Edits to a nanobody against a bacterial thioredoxin-like domain

The site on this target, a thioredoxin-like fold domain-containing protein from unclassified Gammaproteobacteria, poses a problem of mixed chemistry. It is built largely from loops, with acidic and basic side chains close together and nonpolar ones scattered among them, so a binder group that suits one neighbour may repel the next. All structures and binding changes described here were predicted by computation, not measured in the lab.

Target sequence: MHIRFVKKIKADGNPCRKCIEVEQRLKDAGLLSRIDQIVIADETDLQSEGMRLAREYKVETAPFFIVENDAGETMVYTIFLKFLKEVLQPELTQKHHVSS

Starting nanobody, numbered sequentially along the chain rather than by an antibody scheme: QVQLVESGGGLVQAGGSLRLSCAASGRTVSDFPMGWFRQAPGKEREFVAAISSFGGSTYYADSVKGRFTISRDNAKNTVYLQMNSLKPEDTAVYYCAAASGRRIRVYDPESYGYWGQGTQVTVSS

Structure prediction before any mutation:
């Protein structure tokens, strides 16, 4: 499973407020290490990787997550709580065990 | 290529409201920053408002903050400027513009590669 976290830099050069909030929530939950790549959507550069991804996946909000599973399926999440429950939480909420 | 067509201009009394529309073709309005500029006779073109390519962030000139609202309807591929509490100094030709290229600054007219023909707004006292 491969997780990209796409963050926006606004056209005035400031980070998007929601991006800061979501990143802080991941840090506070100890989940930031689950992100394989942070990608920047720089509104001052329409060719930045995050801007190209937003156009490719037709995403209208920031931040968002692109999740590629082992079966080759790609899912795009624009709602943090849905991303948490469907992608991160099943691995954290499985019945406790010292081994698998 | 990109075509921008403004509408909704006209004559309005001070304190009144007017809504400008900018219908775009050739490009999706959510893929590029969109802006409104205005030019009064004998003055340089000035920034009024802009809306980001995605995420919906908005930017306003200080002279219009709290009175004007830029918005976008992606289904209609149209950008709007709602103008409330209009003043005689708001009298100008209003232009819709679409950003192009790199090193974009939304308040800078040089960042915009596509422009409409303009719509006249006249605010009487």
């Amino acid at each position: 499973m491969h997780i990209r976290f796409v963050k926006k830099i606004k056209a005035d050069g400031n980070p998007c407020r929601k991006c800061i909030e979501v990143e802080q929530r991941l840090k506070d939950a100890g989940l930031l290490s689950r992100i394989d790549q942070i990608v920047i959507a720089d509104e001052t550069d329409l060719q930045s990787e995050g801007m190209r991804l937003a156009r490719e996946y037709k995403v209208e909000t920031a931040p968002f997550f692109i999740v590629e599973n082992d079966a080759g399926e790609t899912m795009v999440y624009t709602i943090f709580l849905k991303f948490l429950k469907e992608v991160l939480q099943p691995e954290l909420t499985q019945k406790h065990h010292v081994s698998s | 290529q990109v075509q921008l067509v403004e509408s909704g201009g006209g004559l309005v009394q001070a304190g009144g409201s007017l809504r400008l529309s900018c219908a775009a073709s050739g490009r999706t309005v959510s893929d590029f920053p969109m802006g409104w500029f205005r030019q009064a006779p004998g003055k340089e073109r000035e920034f009024v408002a802009a809306i980001s390519s995605f995420g919906g962030s908005t930017y306003y000139a200080d002279s219009v903050k709290g009175r004007f609202t830029i918005s976008r309807d992606n289904a209609k591929n149209t950008v709007y400027l709602q103008m409330n509490s209009l003043k005689p100094e708001d009298t100008a030709v209003y232009y819709c513009a679409a950003a192009s290229g790199r090193r974009i600054r939304v308040y800078d007219p040089e960042s915009y590669g596509y422009w409409g023909q303009g719509t006249q707004v006249t605010v009487s006292s």

In the starting model, the binder's CDR2 lay against the target's Lys8, Glu43 and the stretch around Glu60. CDR3 ran along target residues 44 to 47, and CDR1 reached the target's Leu46 and Arg55. Each trial was compared with the reference, meaning the best design up to that point. Every edit is to the binder.

The first trial made Asp31→Tyr + Val106→Met. Asp31, in CDR1, had rested against the target's Arg55, and Val106, in CDR3, against its Ala11. Bearing these substitutions, the binder was predicted to bind more strongly, and it became the reference. Tyr31 spread across the target's Arg55, Lys58 and Glu60, Met106 reached its Glu43, and the binder's Ser30 and Ser52 gained hydrogen bonds to the target's Glu60 and Lys8, respectively. Larger side chains may have covered more surface, but the credit cannot be divided between the edits.

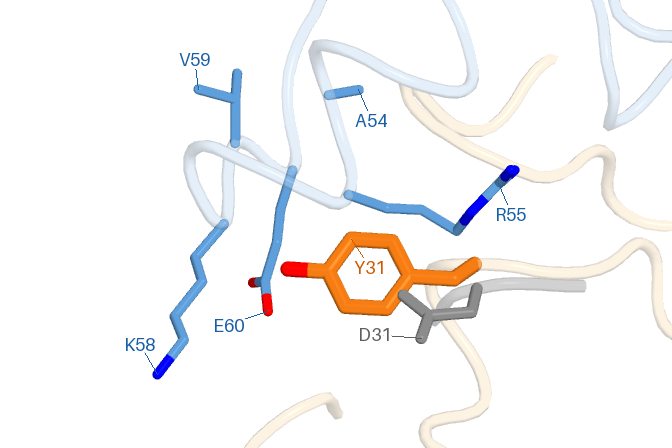
Asp31→Tyr near the target's Arg55, Lys58 and Glu60, with the old side chain gray, the new one orange and target residues blue. Here and below, any dashes link polar atoms that lie close in one sampled model; the text follows the consensus of the predictions, so the two can differ.

Next came Ile104→Tyr in CDR3. The isoleucine had touched the target's Thr44 and Leu46, with a backbone-to-backbone hydrogen bond to Thr44. Predicted affinity improved greatly, and this design became the reference. Tyr104 kept those contacts and extended to the target's Ala11 and Glu43, while the backbone of the binder's Gly101 gained a hydrogen bond to the target's Gln47. The longer, flat side chain probably helped by spanning two separate target loops.

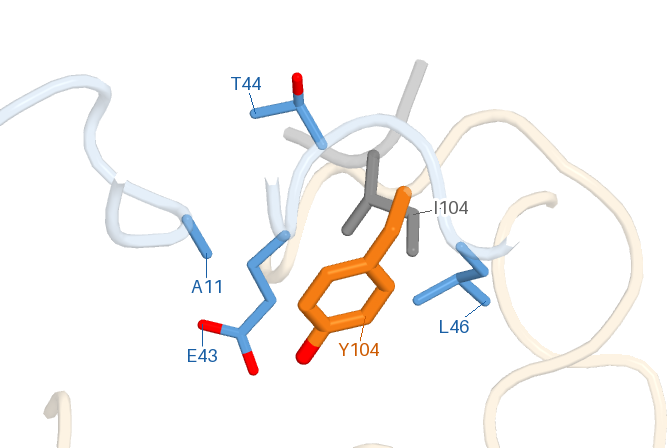
Ile104→Tyr with the target's Ala11, Glu43, Thr44 and Leu46.

Arg102→Leu replaced a CDR3 residue that formed a salt bridge with the target's Asp45, lay against its Gln47 and bonded to its Leu46 backbone. With this edit, the modelled binder gripped the target less well, so arginine stayed. Leu102 retained the backbone bond and the Gln47 contact but lost Asp45, and the binder's Gly101 lost its hydrogen bond. The likely cost was the charge pair, which leucine cannot supply.

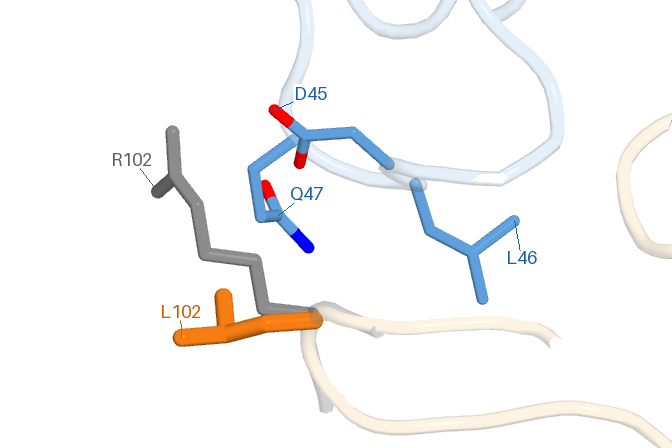
Arg102→Leu with the target's Asp45, Leu46 and Gln47.

Phe32→Ile altered a CDR1 ring that now leaned on the target's Arg55. Set against the reference, predicted binding came out about equivalent, and the edit was not kept. Ile32 made no steady contact with the target, which suggests the ring had contributed little. The binder's Gly101 again lost its hydrogen bond, so that bond alone was unlikely to explain the preceding result.

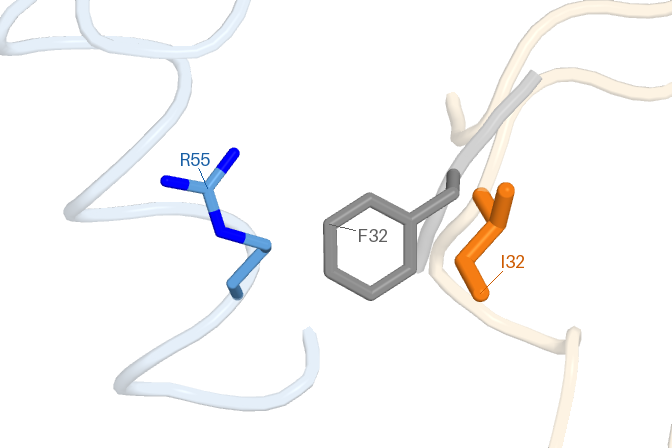
Phe32→Ile beside the target's Arg55.

In CDR2, Ser57→Gly removed a side chain that only grazed the target's Lys10. Computed affinity after the edit was essentially unchanged, and the reference stood. Gly57 had no lasting target contact, so the serine had apparently been doing little in this design.

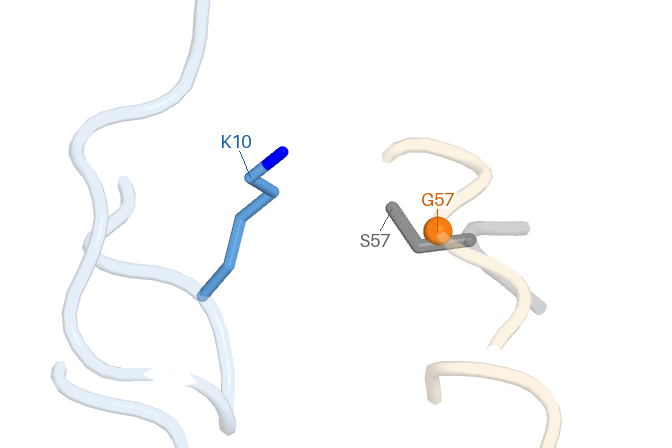
Ser57→Gly beside the target's Lys10.

Ser52→Tyr + Tyr59→Thr changed CDR2 at two places. Ser52 had hydrogen-bonded to the target's Lys8, and Tyr59 had lain against its Asp12. With both edits in place, the binder was predicted to fall far short of the reference, and the pair was dropped. The model could not place it reliably on the target. Crowding at position 52 and loss of the ring at 59 were both plausible causes, and this trial could not separate them.

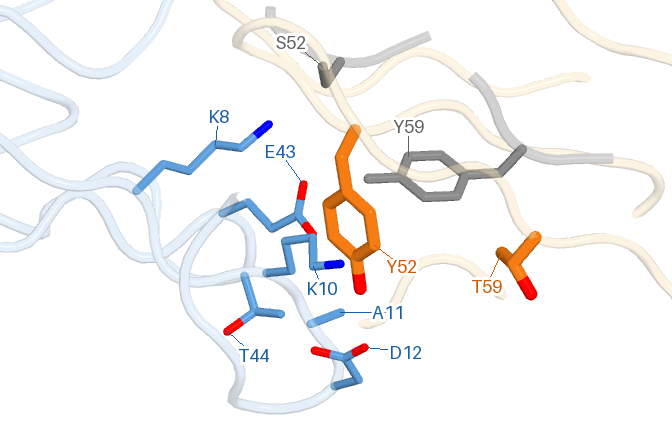
Ser52→Tyr + Tyr59→Thr with the target's Lys8, Ala11, Asp12 and Glu43.

Tyr31→Phe + Met106→Thr returned to the positions edited first. Tyr31 was then touching the target's Arg55 and Lys58, and Met106 its Ala11 and Asp12. Bearing these substitutions, the binder was expected to bind with about the same strength, and neither was adopted. Phe31 kept only Lys58, and Thr106 just brushed Ala11. Unless the edits offset each other, neither the tyrosine hydroxyl nor the length of methionine mattered much.

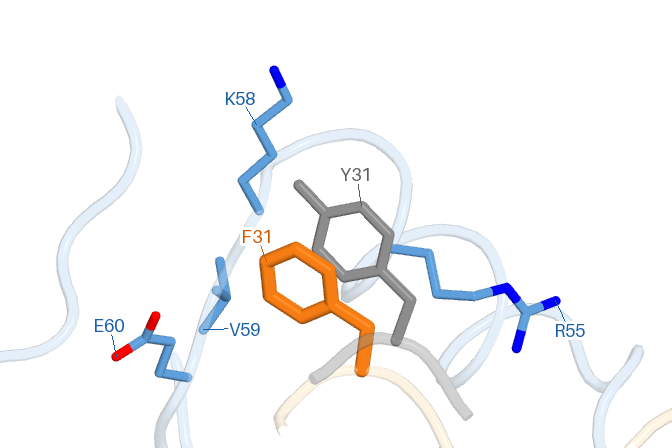
Tyr31→Phe with the target's Arg55, Lys58, Val59 and Glu60.

Tyr104→Phe removed only the hydroxyl from the residue that contacted the target's Ala11, Glu43, Thr44 and Leu46. Predicted affinity was compromised, and tyrosine stayed. Phe104 held the backbone bond to Thr44 and still met Ala11 and Leu46, but no longer reached Glu43. The hydroxyl probably supplied extra reach and a polar tip suited to that acidic neighbour, although no hydrogen bond from it was seen.

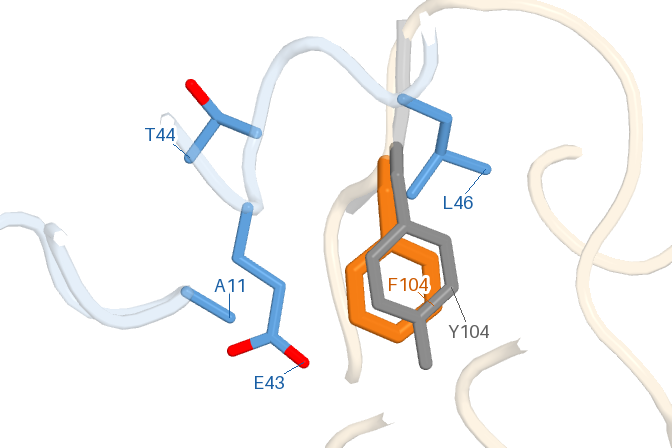
Tyr104→Phe with the target's Ala11, Glu43, Thr44 and Leu46.

Ser100→Asn changed a CDR3 residue in only marginal contact with the target's Leu46. With it, the modelled binder gripped the target about as well as before, and the reference was retained. Asn100 stayed at the same fringe of Leu46, apparently with room for its amide but no partner for it.

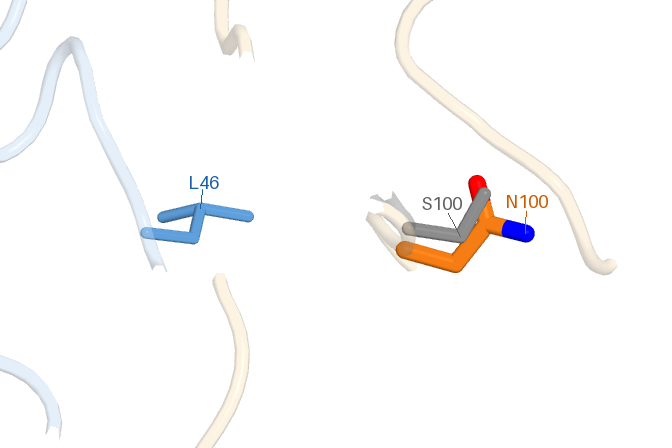
Ser100→Asn beside the target's Leu46.

Phe54→Asp replaced a CDR2 ring surrounded by the target's Lys8, Ala41, Ala54, Val59, Glu60, Thr61, Ala62 and Phe64. The residue's backbone also hydrogen-bonded to Lys8. Against the reference, predicted binding was far worse, and the edit was rejected. Asp54 formed a salt bridge with Lys8, but gave up the ring's packing and sat near the like-charged target Glu43. The binder's Ser52 lost its bond to Lys8, and its Gly55 and Asn74 lost theirs to Glu60. A new charge pair evidently could not make up for emptying a largely nonpolar pocket and loosening the loop around it.

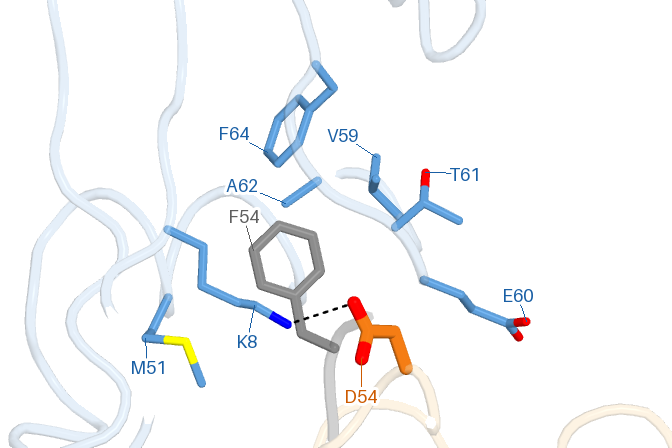
Phe54→Asp among the target's Lys8, Met51, Val59, Glu60, Thr61, Ala62 and Phe64.

Ala99→Lys put a long, charged side chain at the base of CDR3, where alanine had made only glancing contact with the target's Leu46. Computed affinity after the edit was sharply reduced, so alanine stayed. No dependable bound arrangement emerged, and the contacts therefore offer no explanation. Lysine may have lacked room there, or disturbed the shape of the loop.

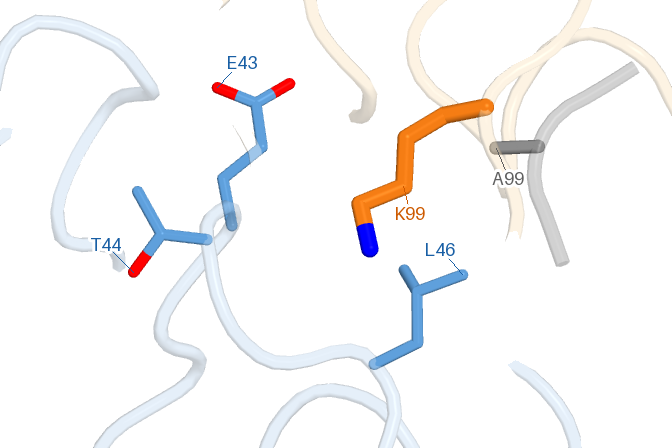
Ala99→Lys near the target's Glu43, Thr44 and Leu46.

Phe32→Tyr + Ser52→Phe edited the CDR1 residue resting on the target's Arg55 and the CDR2 residue bonded to its Lys8. With these in place, the binder appeared in the prediction to underperform the reference badly, and both were discarded. Again the complex could not be modelled with confidence. Suspicion fell on position 52, since both pairs that put a ring there had fared alike and position 32 had tolerated isoleucine, but neither pair isolated it.

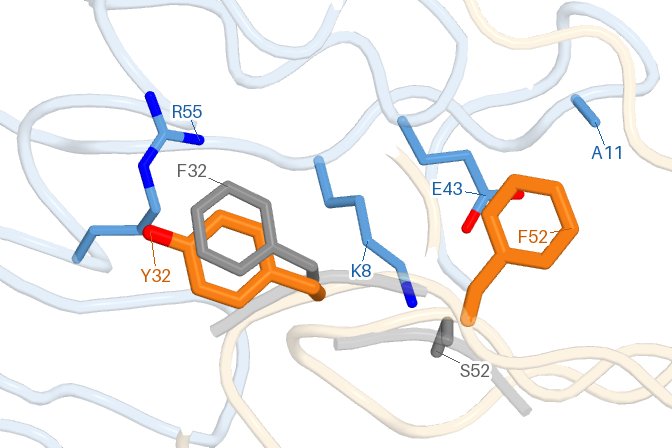
Phe32→Tyr + Ser52→Phe with the target's Lys8, Ala11, Glu43 and Arg55.

Ser52→Thr added a methyl group to that same serine, still hydrogen-bonded to the target's Lys8. Bearing this substitution, the binder was predicted to bind with much the same strength, and serine was kept. Thr52 instead bonded to and lay against the target's Glu43. A small hydroxyl-bearing residue seemed able to serve either charged neighbour, as expected of a group that can both donate and accept hydrogen bonds.

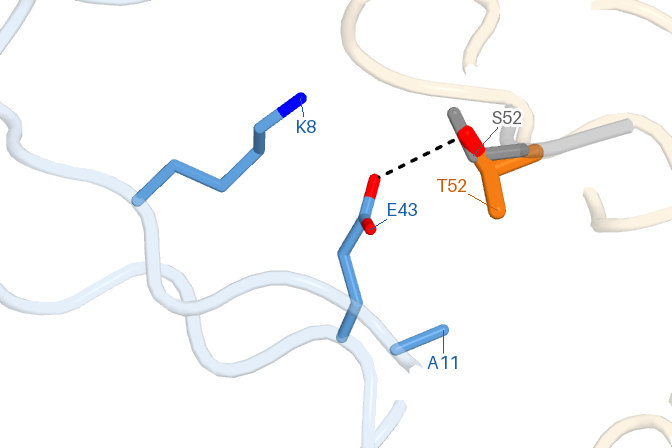
Ser52→Thr with the target's Lys8, Ala11 and Glu43.

Ser57→Asp introduced a negative charge where serine had scarcely met the target's Lys10. Predicted affinity improved, and the design became the reference. Asp57 formed a salt bridge with the target's Lys8 and settled against Lys10, while the binder's Phe32 left the target's Arg55. An acid probably suited this spot because lysines flanked it and, as glycine had suggested, there was little to lose. Aspartate at position 54 had also paired with Lys8, but at the price of a buried ring.

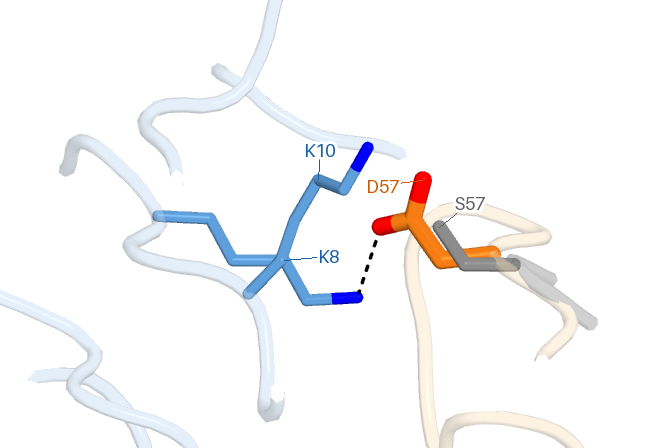
Ser57→Asp with the target's Lys8 and Lys10.

Tyr59→Arg + Tyr104→Arg exchanged two rings for positive charges. Tyr59 now lay along the target's Lys10, Ala11 and Asp12, hydrogen-bonding to the Ala11 backbone and to Glu43. Tyr104 spanned the target's Ala11, Glu43, Thr44 and Leu46. With both edits, the binder was computed to grip the target far worse, and the tyrosines stayed. The model found no convincing placement. Nearby target acids were apparently not enough to make arginines a substitute for the rings, though the share of each edit is unknown.

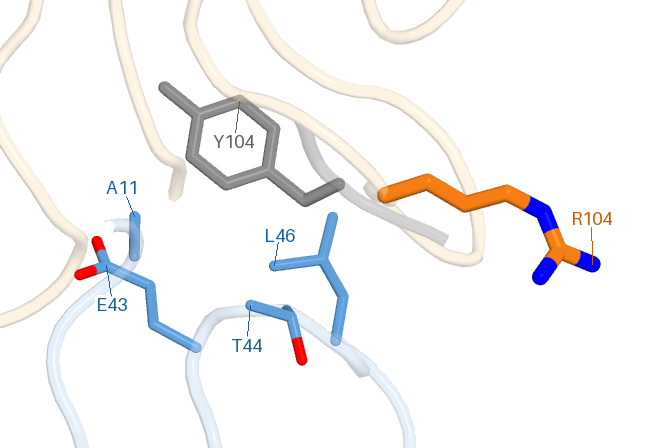
Tyr104→Arg, overlaid on the reference's pose, with the target's Ala11, Glu43, Thr44 and Leu46.

Ser53→Asp + Asp57→Tyr moved the acid along CDR2. Ser53 had lightly touched the target's Glu43 and Met51, while Asp57 paired with its Lys8 and contacted its Lys10. Compared with the reference, predicted binding was worse, and the pair was not kept. Asp53 took over the salt bridge but came close to the negative Glu43, and Tyr57 lay against the target's Lys8, Lys10 and Cys16. The binder's Ser52 lost its bond to Lys8. Repulsion from Glu43 may have made this a poorer place for an acid, but the tyrosine could also have contributed.

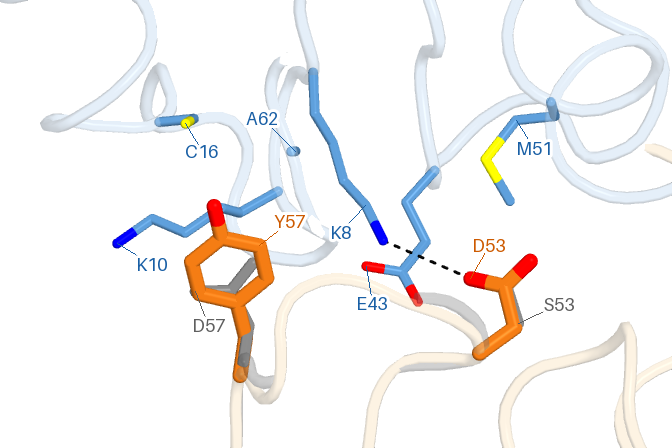
Ser53→Asp + Asp57→Tyr with the target's Lys8, Lys10, Cys16, Glu43 and Met51.

Ser52→Tyr was then made alone, on a reference whose serine hydrogen-bonded to both the target's Lys8 and Glu43. Computed affinity after the edit was greatly reduced, and serine stayed. Tyr52 pressed against the target's Ala11 and Glu43 but made neither hydrogen bond. The binder's Tyr59 lost its hold on the target's Lys10 and Ala11 backbone, and its Tyr104 lost Glu43. The ring seemed to crowd space those tyrosines used, which would also account for both earlier pairs with an aromatic residue here.

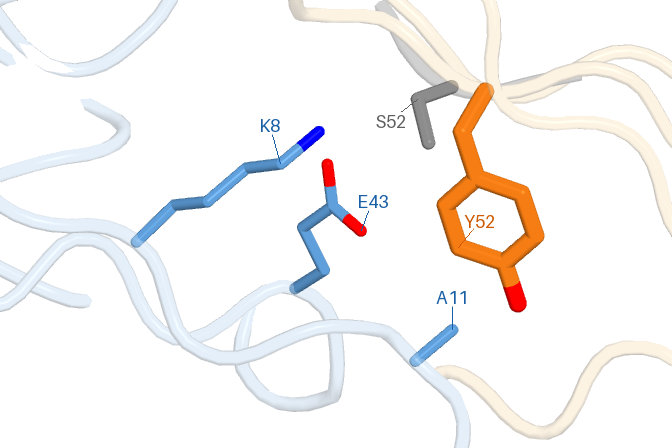
Ser52→Tyr with the target's Lys8, Ala11 and Glu43.

Tyr104→Asn put a short amide in place of the ring reaching from the target's Ala11 and Glu43 to its Thr44 and Leu46. With it in place, the binder was predicted to lag far behind the reference, and the edit was dropped. Asn104 retained the backbone bond to Thr44 and the Leu46 contact but lost Ala11 and Glu43, and the binder's Tyr59 slipped off the target's Lys10 and Asp12. Polarity without the ring's size was apparently insufficient.

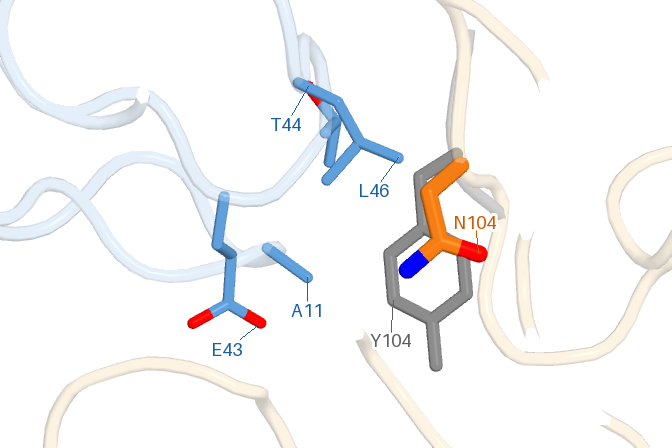
Tyr104→Asn with the target's Ala11, Glu43, Thr44 and Leu46.

Tyr104→Ser offered a hydroxyl without the ring that bridged the target's Ala11 and its loop from Glu43 to Leu46. Bearing this substitution, the binder was predicted to bind far less strongly, and tyrosine was retained. No trustworthy complex was obtained. Together with isoleucine, phenylalanine and asparagine, the result suggested that this position needed both a broad ring and a polar tip at its far end.

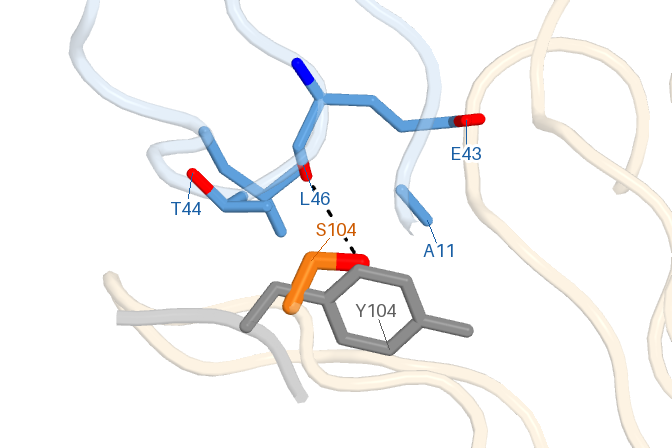
Tyr104→Ser with the target's Ala11, Glu43, Thr44 and Leu46.

The best design overall carried Asp31→Tyr + Ser57→Asp + Ile104→Tyr + Val106→Met. It was predicted to bind far better than the starting nanobody, and its interface was modelled with confidence.

Final sequence: QVQLVESGGGLVQAGGSLRLSCAASGRTVSYFPMGWFRQAPGKEREFVAAISSFGGDTYYADSVKGRFTISRDNAKNTVYLQMNSLKPEDTAVYYCAAASGRRYRMYDPESYGYWGQGTQVTVSS

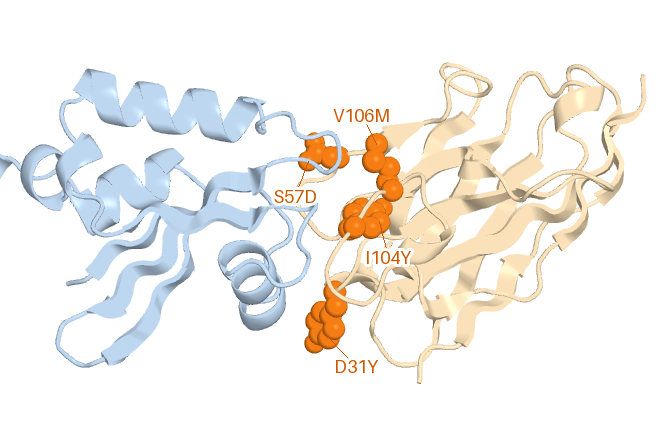
The whole final complex, with the target pale blue, the binder pale orange and the side chains that differ from the start as orange spheres.

For this target, the predictions favored an interface carried by two aromatic binder residues: Phe54, filling the pocket lined by the target's Ala41, Met51, Ala54, Val59, Ala62 and Phe64, and Tyr104, bridging its Ala11 and the loop from Glu43 to Leu46. They also favored serine or threonine at binder position 52, an aspartate at 57 facing the target's Lys8 and Lys10, and an arginine at 102 facing its Asp45. The binder's Tyr59 looked worth keeping, although it was never edited alone, while positions 31, 32, 100 and 106 tolerated the modest changes that could be assessed. The predictions weighed against a ring at 52, a lysine at 99, shorter side chains at 104, and trading the ring at 54 for an acid. Where an acid is added to meet the target's Lys8, they favored a position that keeps it clear of the target's Glu43.